The site on cytochrome b562 from Hydromonas duriensis posed a problem of mixed chemistry. It was a largely helical surface where hydrophobic and aromatic side chains lay among acidic and basic ones, so a binder had to cover nonpolar patches without stranding the charges beside them. All structures and outcomes described here were computed, and none came from an assay.

Target sequence: MRPYLKQIPLVFALFFMALQAHAESPIRKGMKEIKIVSEDVLSSPNLESFQHNVLLFERLLDSASHEAYDGTPAEQYIYLDGMDELKQGMTEVHEAVAAKDVLAAKQAFKQLLNARHRYHHALGVSD

Starting binder, a 74-residue minibinder: SDDDREEENRRMQELFRLMAEVEAAPDSGLIERKLARFDAAFDRFEAQAKTPFFRRFLSRLREFRDMFLRAAYA

Predicted starting complex, target first:
């Protein structure tokens, strides 16, 4: 019985090395930008402005999902799962936009932001 | 409730800390001891889980645990 931990799986080892090589700066900058655009989404005065701001938010979210998260392999696994859940949550926002219901769209977006907040707390990141 | 969410936040962070000890353990004997501590806390927190978010978190962290152990014994 041995496989002593000299052989961390390549996928997990690459995540860990990438996290060590990319200090916290890119993720923290991206999180600040996402917070600013989130406020713009919620304060949109009409559907057209809401759609524009949501597209900006989606681009920032997609960019964040490609950045290395500075944490342990378990934390990186949960980070990537959280990003996938947030991307899936955008489906409800887009459905409400397609129905031309800006209030429902804002409500769906608020629920998505609540999920993001819980992931930040789990990972020890300030909002 | 806010109290439930705060407690579950602390529990998520504790599970990350315990898993980090498993990940860092230098030999199979320490892995088994650290994993036993992780599993005991995990089972207790799962039995007491109140929010859907925390139940999803536990499910995903269990997936990670199982993948890590398969790689450790490959």
């Amino acid at each position: 019985m041995r496989p002593y931990l000299k052989q961390i799986p390549l996928v997990f080892a690459l995540f860990f090395m990438a996290l060590q090589a990319h200090a916290e700066s890119p993720i923290r900058k991206g999180m600040k930008e996402i917070k600013i655009v989130s406020e713009d989404v919620l304060s949109s005065p009409n559907l057209e402005s809401f759609q524009h701001n949501v597209l900006l938010f989606e681009r920032l979210l997609d960019s964040a999902s490609h950045e290395a998260y500075d944490g342990t392999p378990a934390e990186q696994y949960i980070y990537l799962d959280g990003m996938d859940e947030l991307k899936q949550g955008m489906t409800e926002v887009h459905e409400a936009v397609a129905a031309k219901d800006v209030l429902a769209a804002k409500q769906a977006f608020k629920q998505l932001l609540n999920a993001r907040h819980r992931y930040h707390h789990a990972l020890g990141v300030s909002d | 409730s806010d109290d439930d969410r705060e407690e579950e936040n602390r529990r998520m962070q504790e599970l990350f800390r315990l898993m980090a000890e498993v990940e860092a353990a230098p030999d199979s004997g320490l892995i088994e001891r650290k994993l036993a501590r992780f599993d005991a806390a995990f089972d207790r927190f799962e039995a007491q889980a109140k929010t859907p978010f925390f139940r999803r978190f536990l499910s995903r962290l269990r997936e990670f645990r199982d993948m890590f152990l398969r790689a450790a014994y490959a």

The binder met the target with helices 1 and 3. The target offered a mostly nonpolar patch around Pro73, Ala74, Tyr77 and Ile78, the acids Glu75, Asp81 and Glu85, and a stretch running from Asn114 through Arg118 to Leu123. Each mutant was compared with the template, the best design up to that point, beginning with the starting binder. Substitutions always refer to the binder.

## Mutant 1

N9A/Q13R/L61I gave much lower predicted affinity. In the template, Asn9 on helix 1 hydrogen-bonded to the target's Arg118 and His121, Gln13 bonded to the His121 backbone, and Leu61 on helix 3 only grazed the target. The mutant could not be placed reliably, so its contacts were unknown. Losing neighboring hydrogen bonds while adding an arginine near Arg118 may have been too costly.

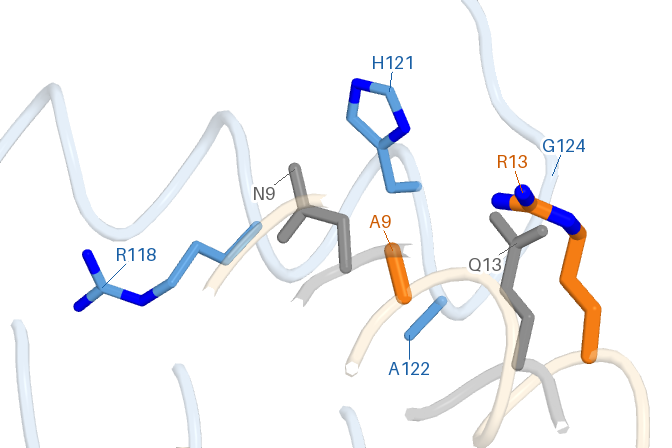
N9A and Q13R near target Arg118 and His121, with old side chains gray, new ones orange and target residues blue. These views use one predicted model apiece and draw its polar contacts as dashes; the description keeps to bonds found in a majority of the models.

## Mutant 2

With F16Y/A25M/E63K, predicted affinity was far lower. Phe16 had lain against the target's Ala74, Glu75, Ile78, Ala122 and Leu123, and tyrosine lost the last two. Lys63 gave up the glutamate's hydrogen bond to target Tyr77, while Met25, in a loop, made no lasting contact. The binder moved, and although its Arg60 gained a salt bridge to Glu85, its Arg5, Glu8 and Asn9 all lost interactions with Arg118.

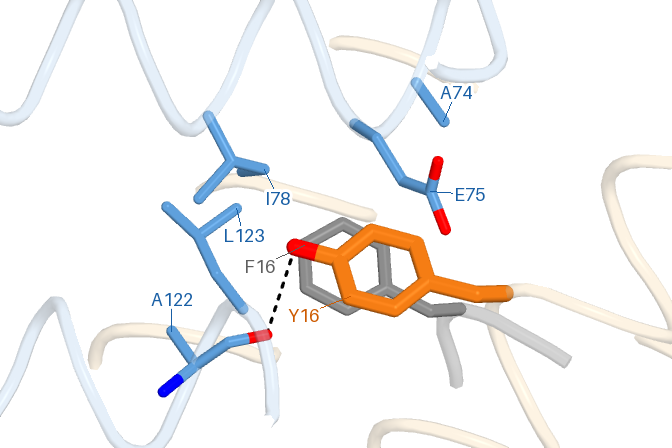
F16Y with target Ala74, Glu75, Ile78, Ala122 and Leu123.

## Mutant 3

R5E/N9A had higher predicted affinity and became the template. Glu5 rested against the target's Arg118 as Arg5 had, so the gain plausibly came from replacing a like charge with an opposite one. Ala9 gave up the asparagine's hydrogen bonds but still touched His121, and the binder's Thr51 gained a hydrogen bond to Arg118. Neither substitution was tested alone, but N9A's presence here cast suspicion on Q13R or L61I in mutant 1.

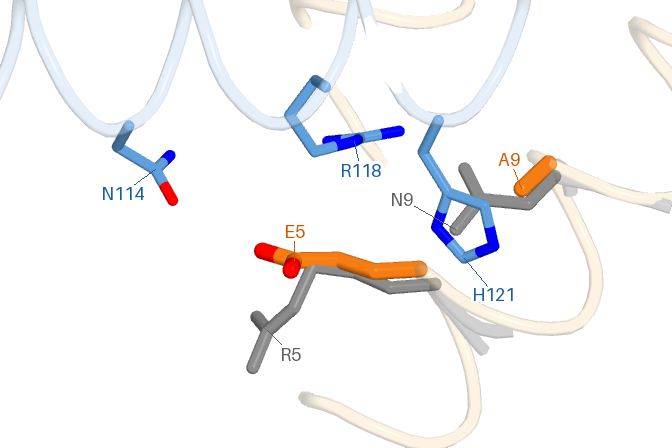
N9A and R5E with target Asn114, Arg118 and His121.

## Mutant 4

Predicted affinity fell sharply for E23H/F53L/F64V, and no dependable binding mode emerged. Glu23 had hydrogen-bonded to the target's Ala74 backbone. On helix 3, Phe53 had covered the target's Arg118 and Tyr119, and Phe64 its Pro73, Ala74 and Tyr77. Trading both rings for smaller aliphatic groups probably left those surfaces poorly covered.

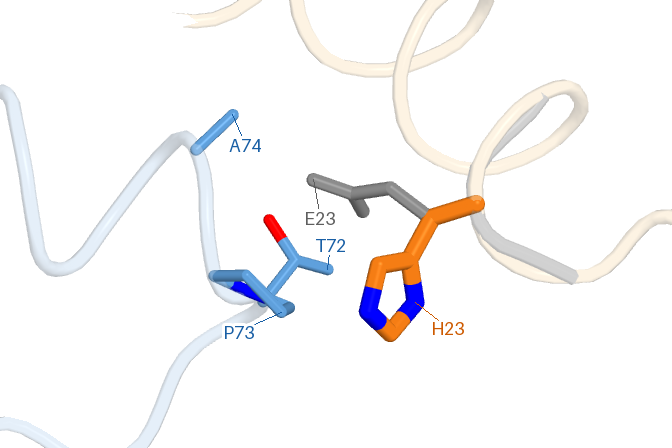
E23H, overlaid on the template's pose, with target Thr72, Pro73 and Ala74.

## Mutant 5

E6A/Q13W/E23N was far below the template in predicted affinity. Glu6 had only brushed the target, but Gln13 and Glu23 had tied helix 1 to the target backbone at His121 and Ala74. Tryptophan may have been too bulky and asparagine too short to keep those bonds, though the modelled complex was too uncertain to tell.

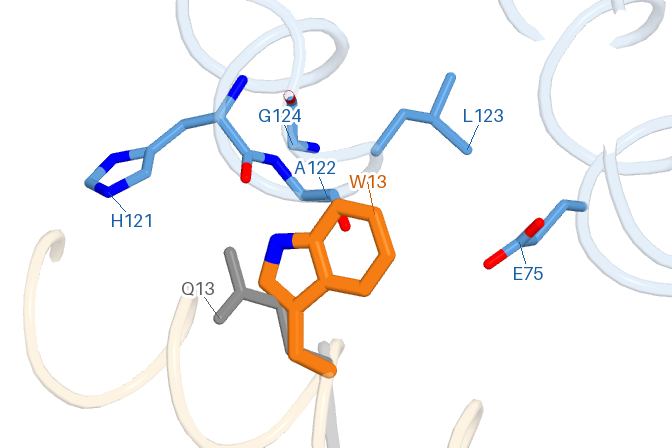
Q13W, overlaid on the template's pose, with target His121, Ala122 and Leu123.

## Mutant 6

For E6D/M12L/E63R, predicted affinity was much lower, with the binder's placement unresolved. Met12 had leaned on the target's Ala122, and Glu63 had hydrogen-bonded to its Tyr77. Branched leucine might have fitted less well than flexible methionine, and position 63 had its charge reversed, as in mutant 2. The old contacts did not single out a cause.

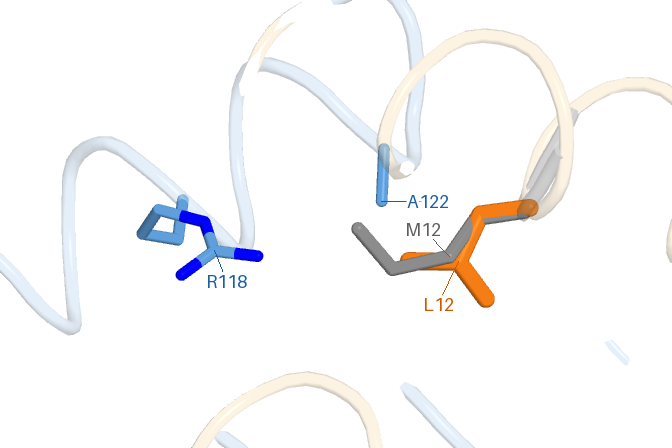
M12L, overlaid on the template's pose, with target Arg118 and Ala122.

## Mutant 7

E6Y/E8Y/M67V lowered predicted affinity. Tyr6, like the glutamate before it, just skimmed the target's His121. Tyr8 lost the salt bridge to target Arg118, Val67 no longer reached Tyr77 as methionine had, and the binder's Thr51 lost its hydrogen bond to Arg118. Contacts were thus removed at both ends of the interface without replacement, which likely explained the decline.

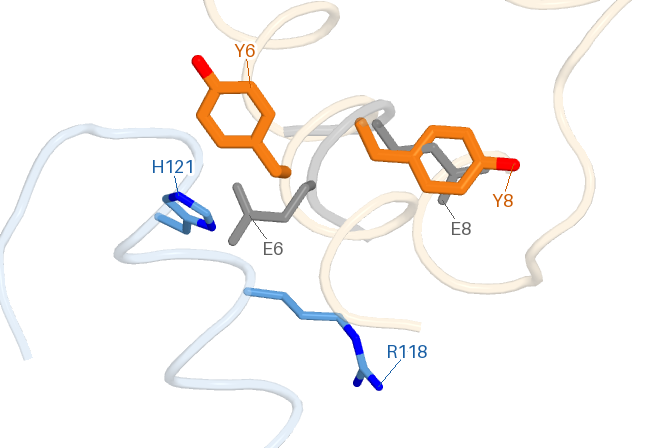
E6Y and E8Y with target Arg118 and His121.

## Mutant 8

R56K/F64M brought a large drop in predicted affinity and left no trustworthy model of the complex. Arg56 had formed a salt bridge with the target's Glu85, and Phe64 had covered the Pro73, Ala74 and Tyr77 patch. Lysine kept the charge and methionine the hydrophobicity, which suggested that shape mattered too, whether that of the guanidinium group, the ring or both.

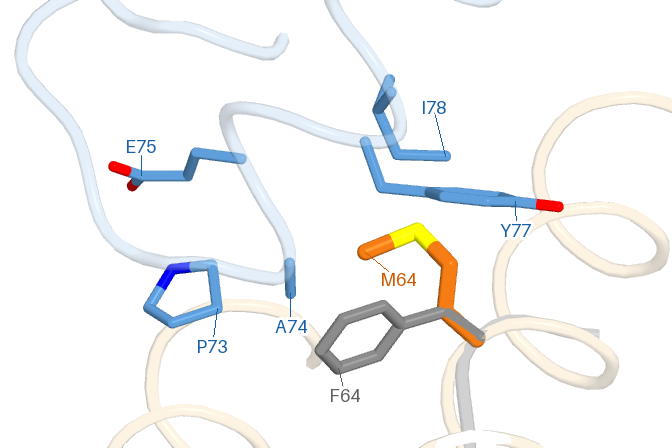
F64M, overlaid on the template's pose, with target Pro73, Ala74 and Tyr77.

## Mutant 9

The predicted affinity of Q13L/R60E/F64W was much lower. Arg60 had paired with the target's Asp81, so glutamate there would have faced another acid. Leucine could not make Gln13's side-chain hydrogen bond, and tryptophan may have overfilled the space held by Phe64. With no settled position for the binder, these remained inferences.

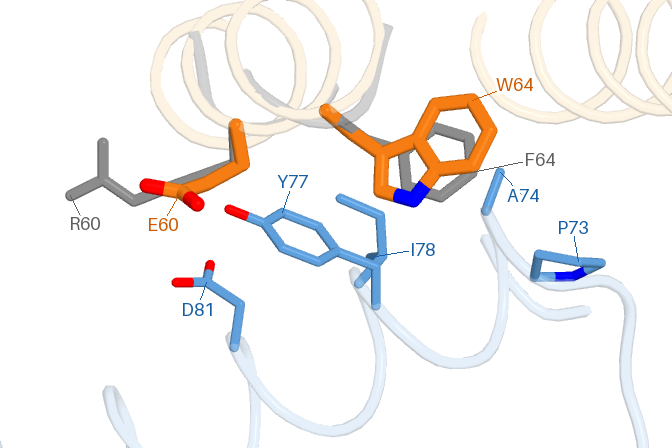
F64W and R60E, overlaid on the template's pose, with target Ala74, Tyr77 and Asp81.

## Mutant 10

E5D/F53R/F64R also had far lower predicted affinity, and its docking was uncertain. Aspartate shortened the acid beside the target's Arg118. Arginine at 53 would have set a positive charge against that same residue, and arginine at 64 would have put one on the largely nonpolar patch around Ala74. Either seemed a poor exchange for phenylalanine.

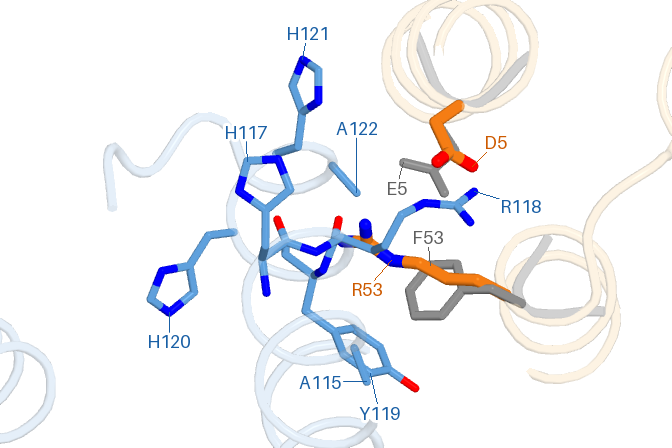
F53R and E5D, overlaid on the template's pose, with target Arg118 and Tyr119.

## Mutant 11

F16R/A20V/F64Y raised predicted affinity and was carried forward as the template. Arg16 kept the phenylalanine's contacts with the target's Glu75, Ile78 and Leu123, though not Ala74, and added a salt bridge to Glu75 and a hydrogen bond to the Ala122 backbone. Val20 lay against Thr72 and Glu75, where alanine had scarcely reached Thr72. Tyr64 left Pro73 but stayed on Ala74 and Tyr77, and hydrogen-bonded to the Ala74 backbone.

The binder also settled differently. Its Glu5 gained a hydrogen bond to Asn114, Met12 reached Tyr119 and Gln13 met Ala122, while Glu63 and Met67 lost their interactions with Tyr77 and Arg56 lay less closely against Glu85. Adding polar bonds while keeping most of the packing probably drove the gain, but no single substitution could be credited.

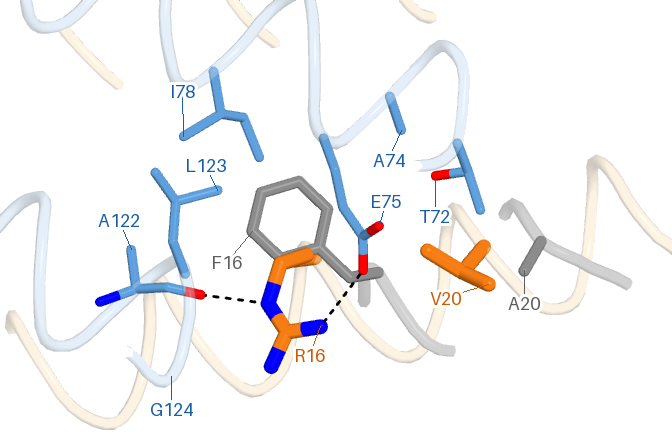
F16R and A20V with target Thr72, Glu75, Ile78, Ala122 and Leu123.

## Mutant 12

M12I/Y64E showed much lower predicted affinity than the new template and yielded no credible complex. Met12 had touched the target's Tyr119 and Ala122, which the shorter isoleucine might not have spanned. Glutamate at 64 removed both the ring against Tyr77 and the hydroxyl suited to bonding with the Ala74 backbone.

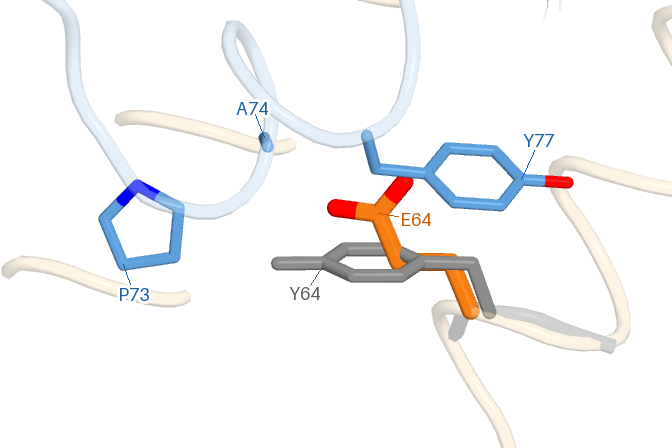
Y64E, overlaid on the template's pose, with target Pro73, Ala74 and Tyr77.

## Mutant 13

Predicted affinity was far lower with R60Y/L61Y. In this template, Arg60 formed salt bridges with the target's Asp81 and Glu85 and hydrogen-bonded to Tyr119, while Leu61 sat against Tyr77. The mutant's position was not well defined, but tyrosine could not have supplied the charge for those acids, and adjacent new rings may have crowded the interface.

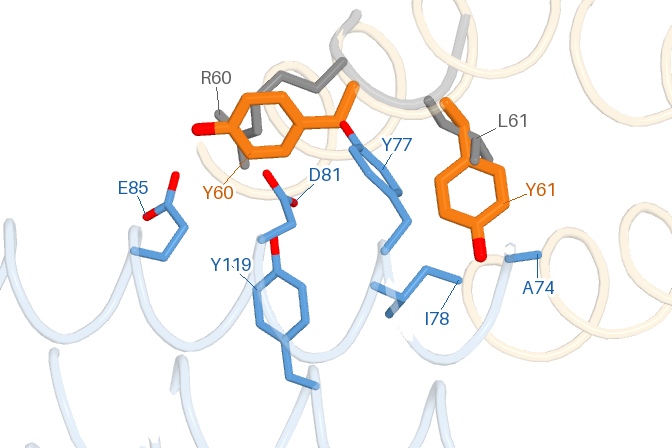
R60Y and L61Y, overlaid on the template's pose, with target Tyr77, Asp81, Glu85 and Tyr119.

## Mutant 14

E6R/R16A/F53L led to much lower predicted affinity, with no reliable arrangement of the two proteins. Glu6 had been clear of the target. Alanine removed the charge and reach that Arg16 had brought to the target's Glu75 and Ala122, and leucine probably covered less of Phe53's surface, which now included Glu85, Ala115, Arg118 and Tyr119.

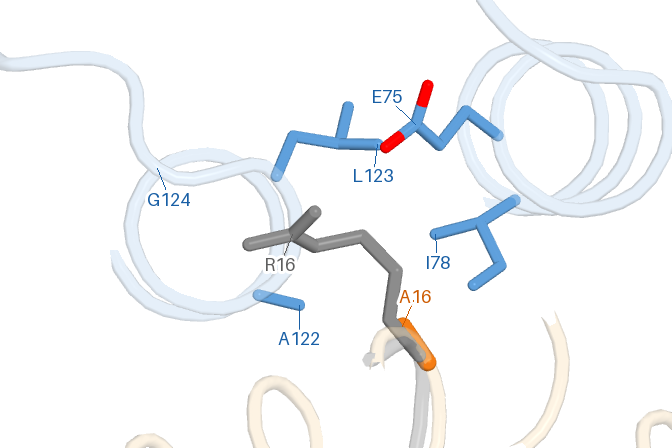
R16A, overlaid on the template's pose, with target Glu75, Ile78, Ala122 and Leu123.

## Mutant 15

For E6K/R16H, predicted affinity dropped steeply and the binding mode was undetermined. Because Glu6 had made no persistent contact, R16H was the likelier cause, although the charge reversal at 6 could have contributed. Histidine, shorter and mostly neutral, was unlikely to link the target's Glu75 and Ala122 backbone as arginine had.

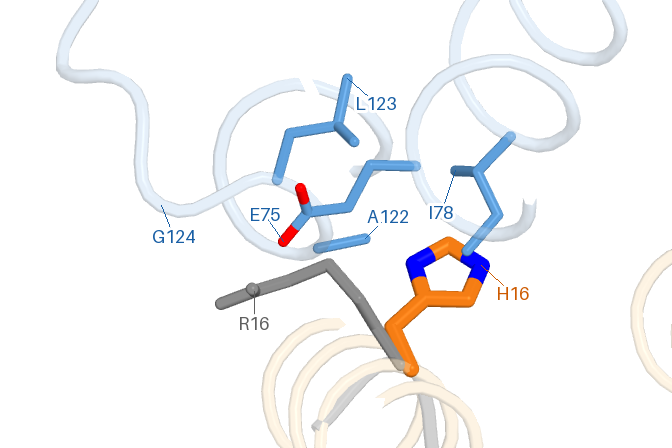
R16H, overlaid on the template's pose, with target Glu75, Ile78, Ala122 and Leu123.

## Mutant 16

R16Y/F53Y/R56L came out far lower in predicted affinity and could not be docked with confidence. It removed the positive partners that Arg16 and Arg56 had given the target's Glu75 and Glu85, and added a hydroxyl to the ring lying against Arg118 and Tyr119. The lost salt bridges were a plausible cause, but the effect of F53Y could not be separated from them.

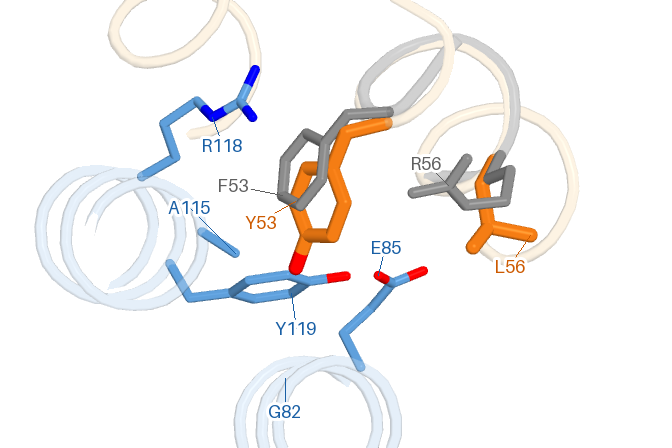
F53Y and R56L, overlaid on the template's pose, with target Glu85, Arg118 and Tyr119.

## Overall design and lessons

The best design was mutant 11, which carried R5E/N9A/F16R/A20V/F64Y relative to the starting binder. Its predicted affinity was much higher than at the start, and its interface was modelled with confidence.

Final sequence: SDDDEEEEARRMQELRRLMVEVEAAPDSGLIERKLARFDAAFDRFEAQAKTPFFRRFLSRLREYRDMFLRAAYA

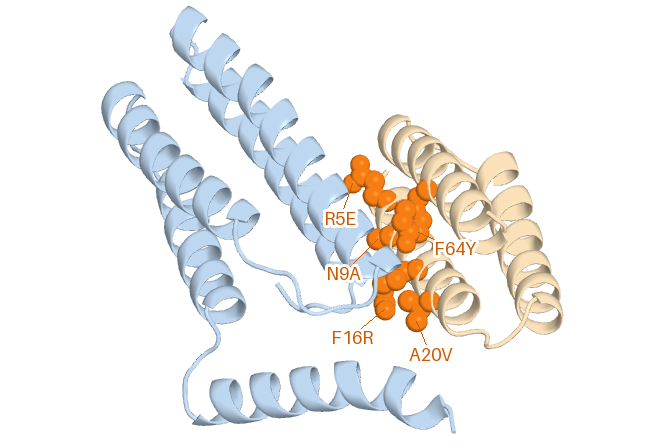
The final complex, with the target pale blue, the binder pale orange and side chains that differ from the start as orange spheres.

Every mutant combined substitutions, so preferences at single positions remained inferences. On helix 1, the predictions favored an acid at 5 beside the target's Arg118, with room for alanine at 9. They favored arginine at 16, long enough to lie against Ile78 and Leu123 while pairing with Glu75, and valine at 20 against Thr72. Met12, Gln13 and Glu23 stayed in place, the first two near the target's Ala122 and the last bonded to its Ala74 backbone.

On helix 3, the predictions favored phenylalanine at 53 over the target's Arg118 and Tyr119, and arginines at 56 and 60 facing the Asp81 and Glu85 patch. Position 64 suited a six-membered aromatic ring against Ala74 and Tyr77, with tyrosine adding a backbone hydrogen bond. They disfavored designs that removed these arginines, replaced Phe53, or put an aliphatic, charged or larger side chain at 64, even when the exchange looked conservative.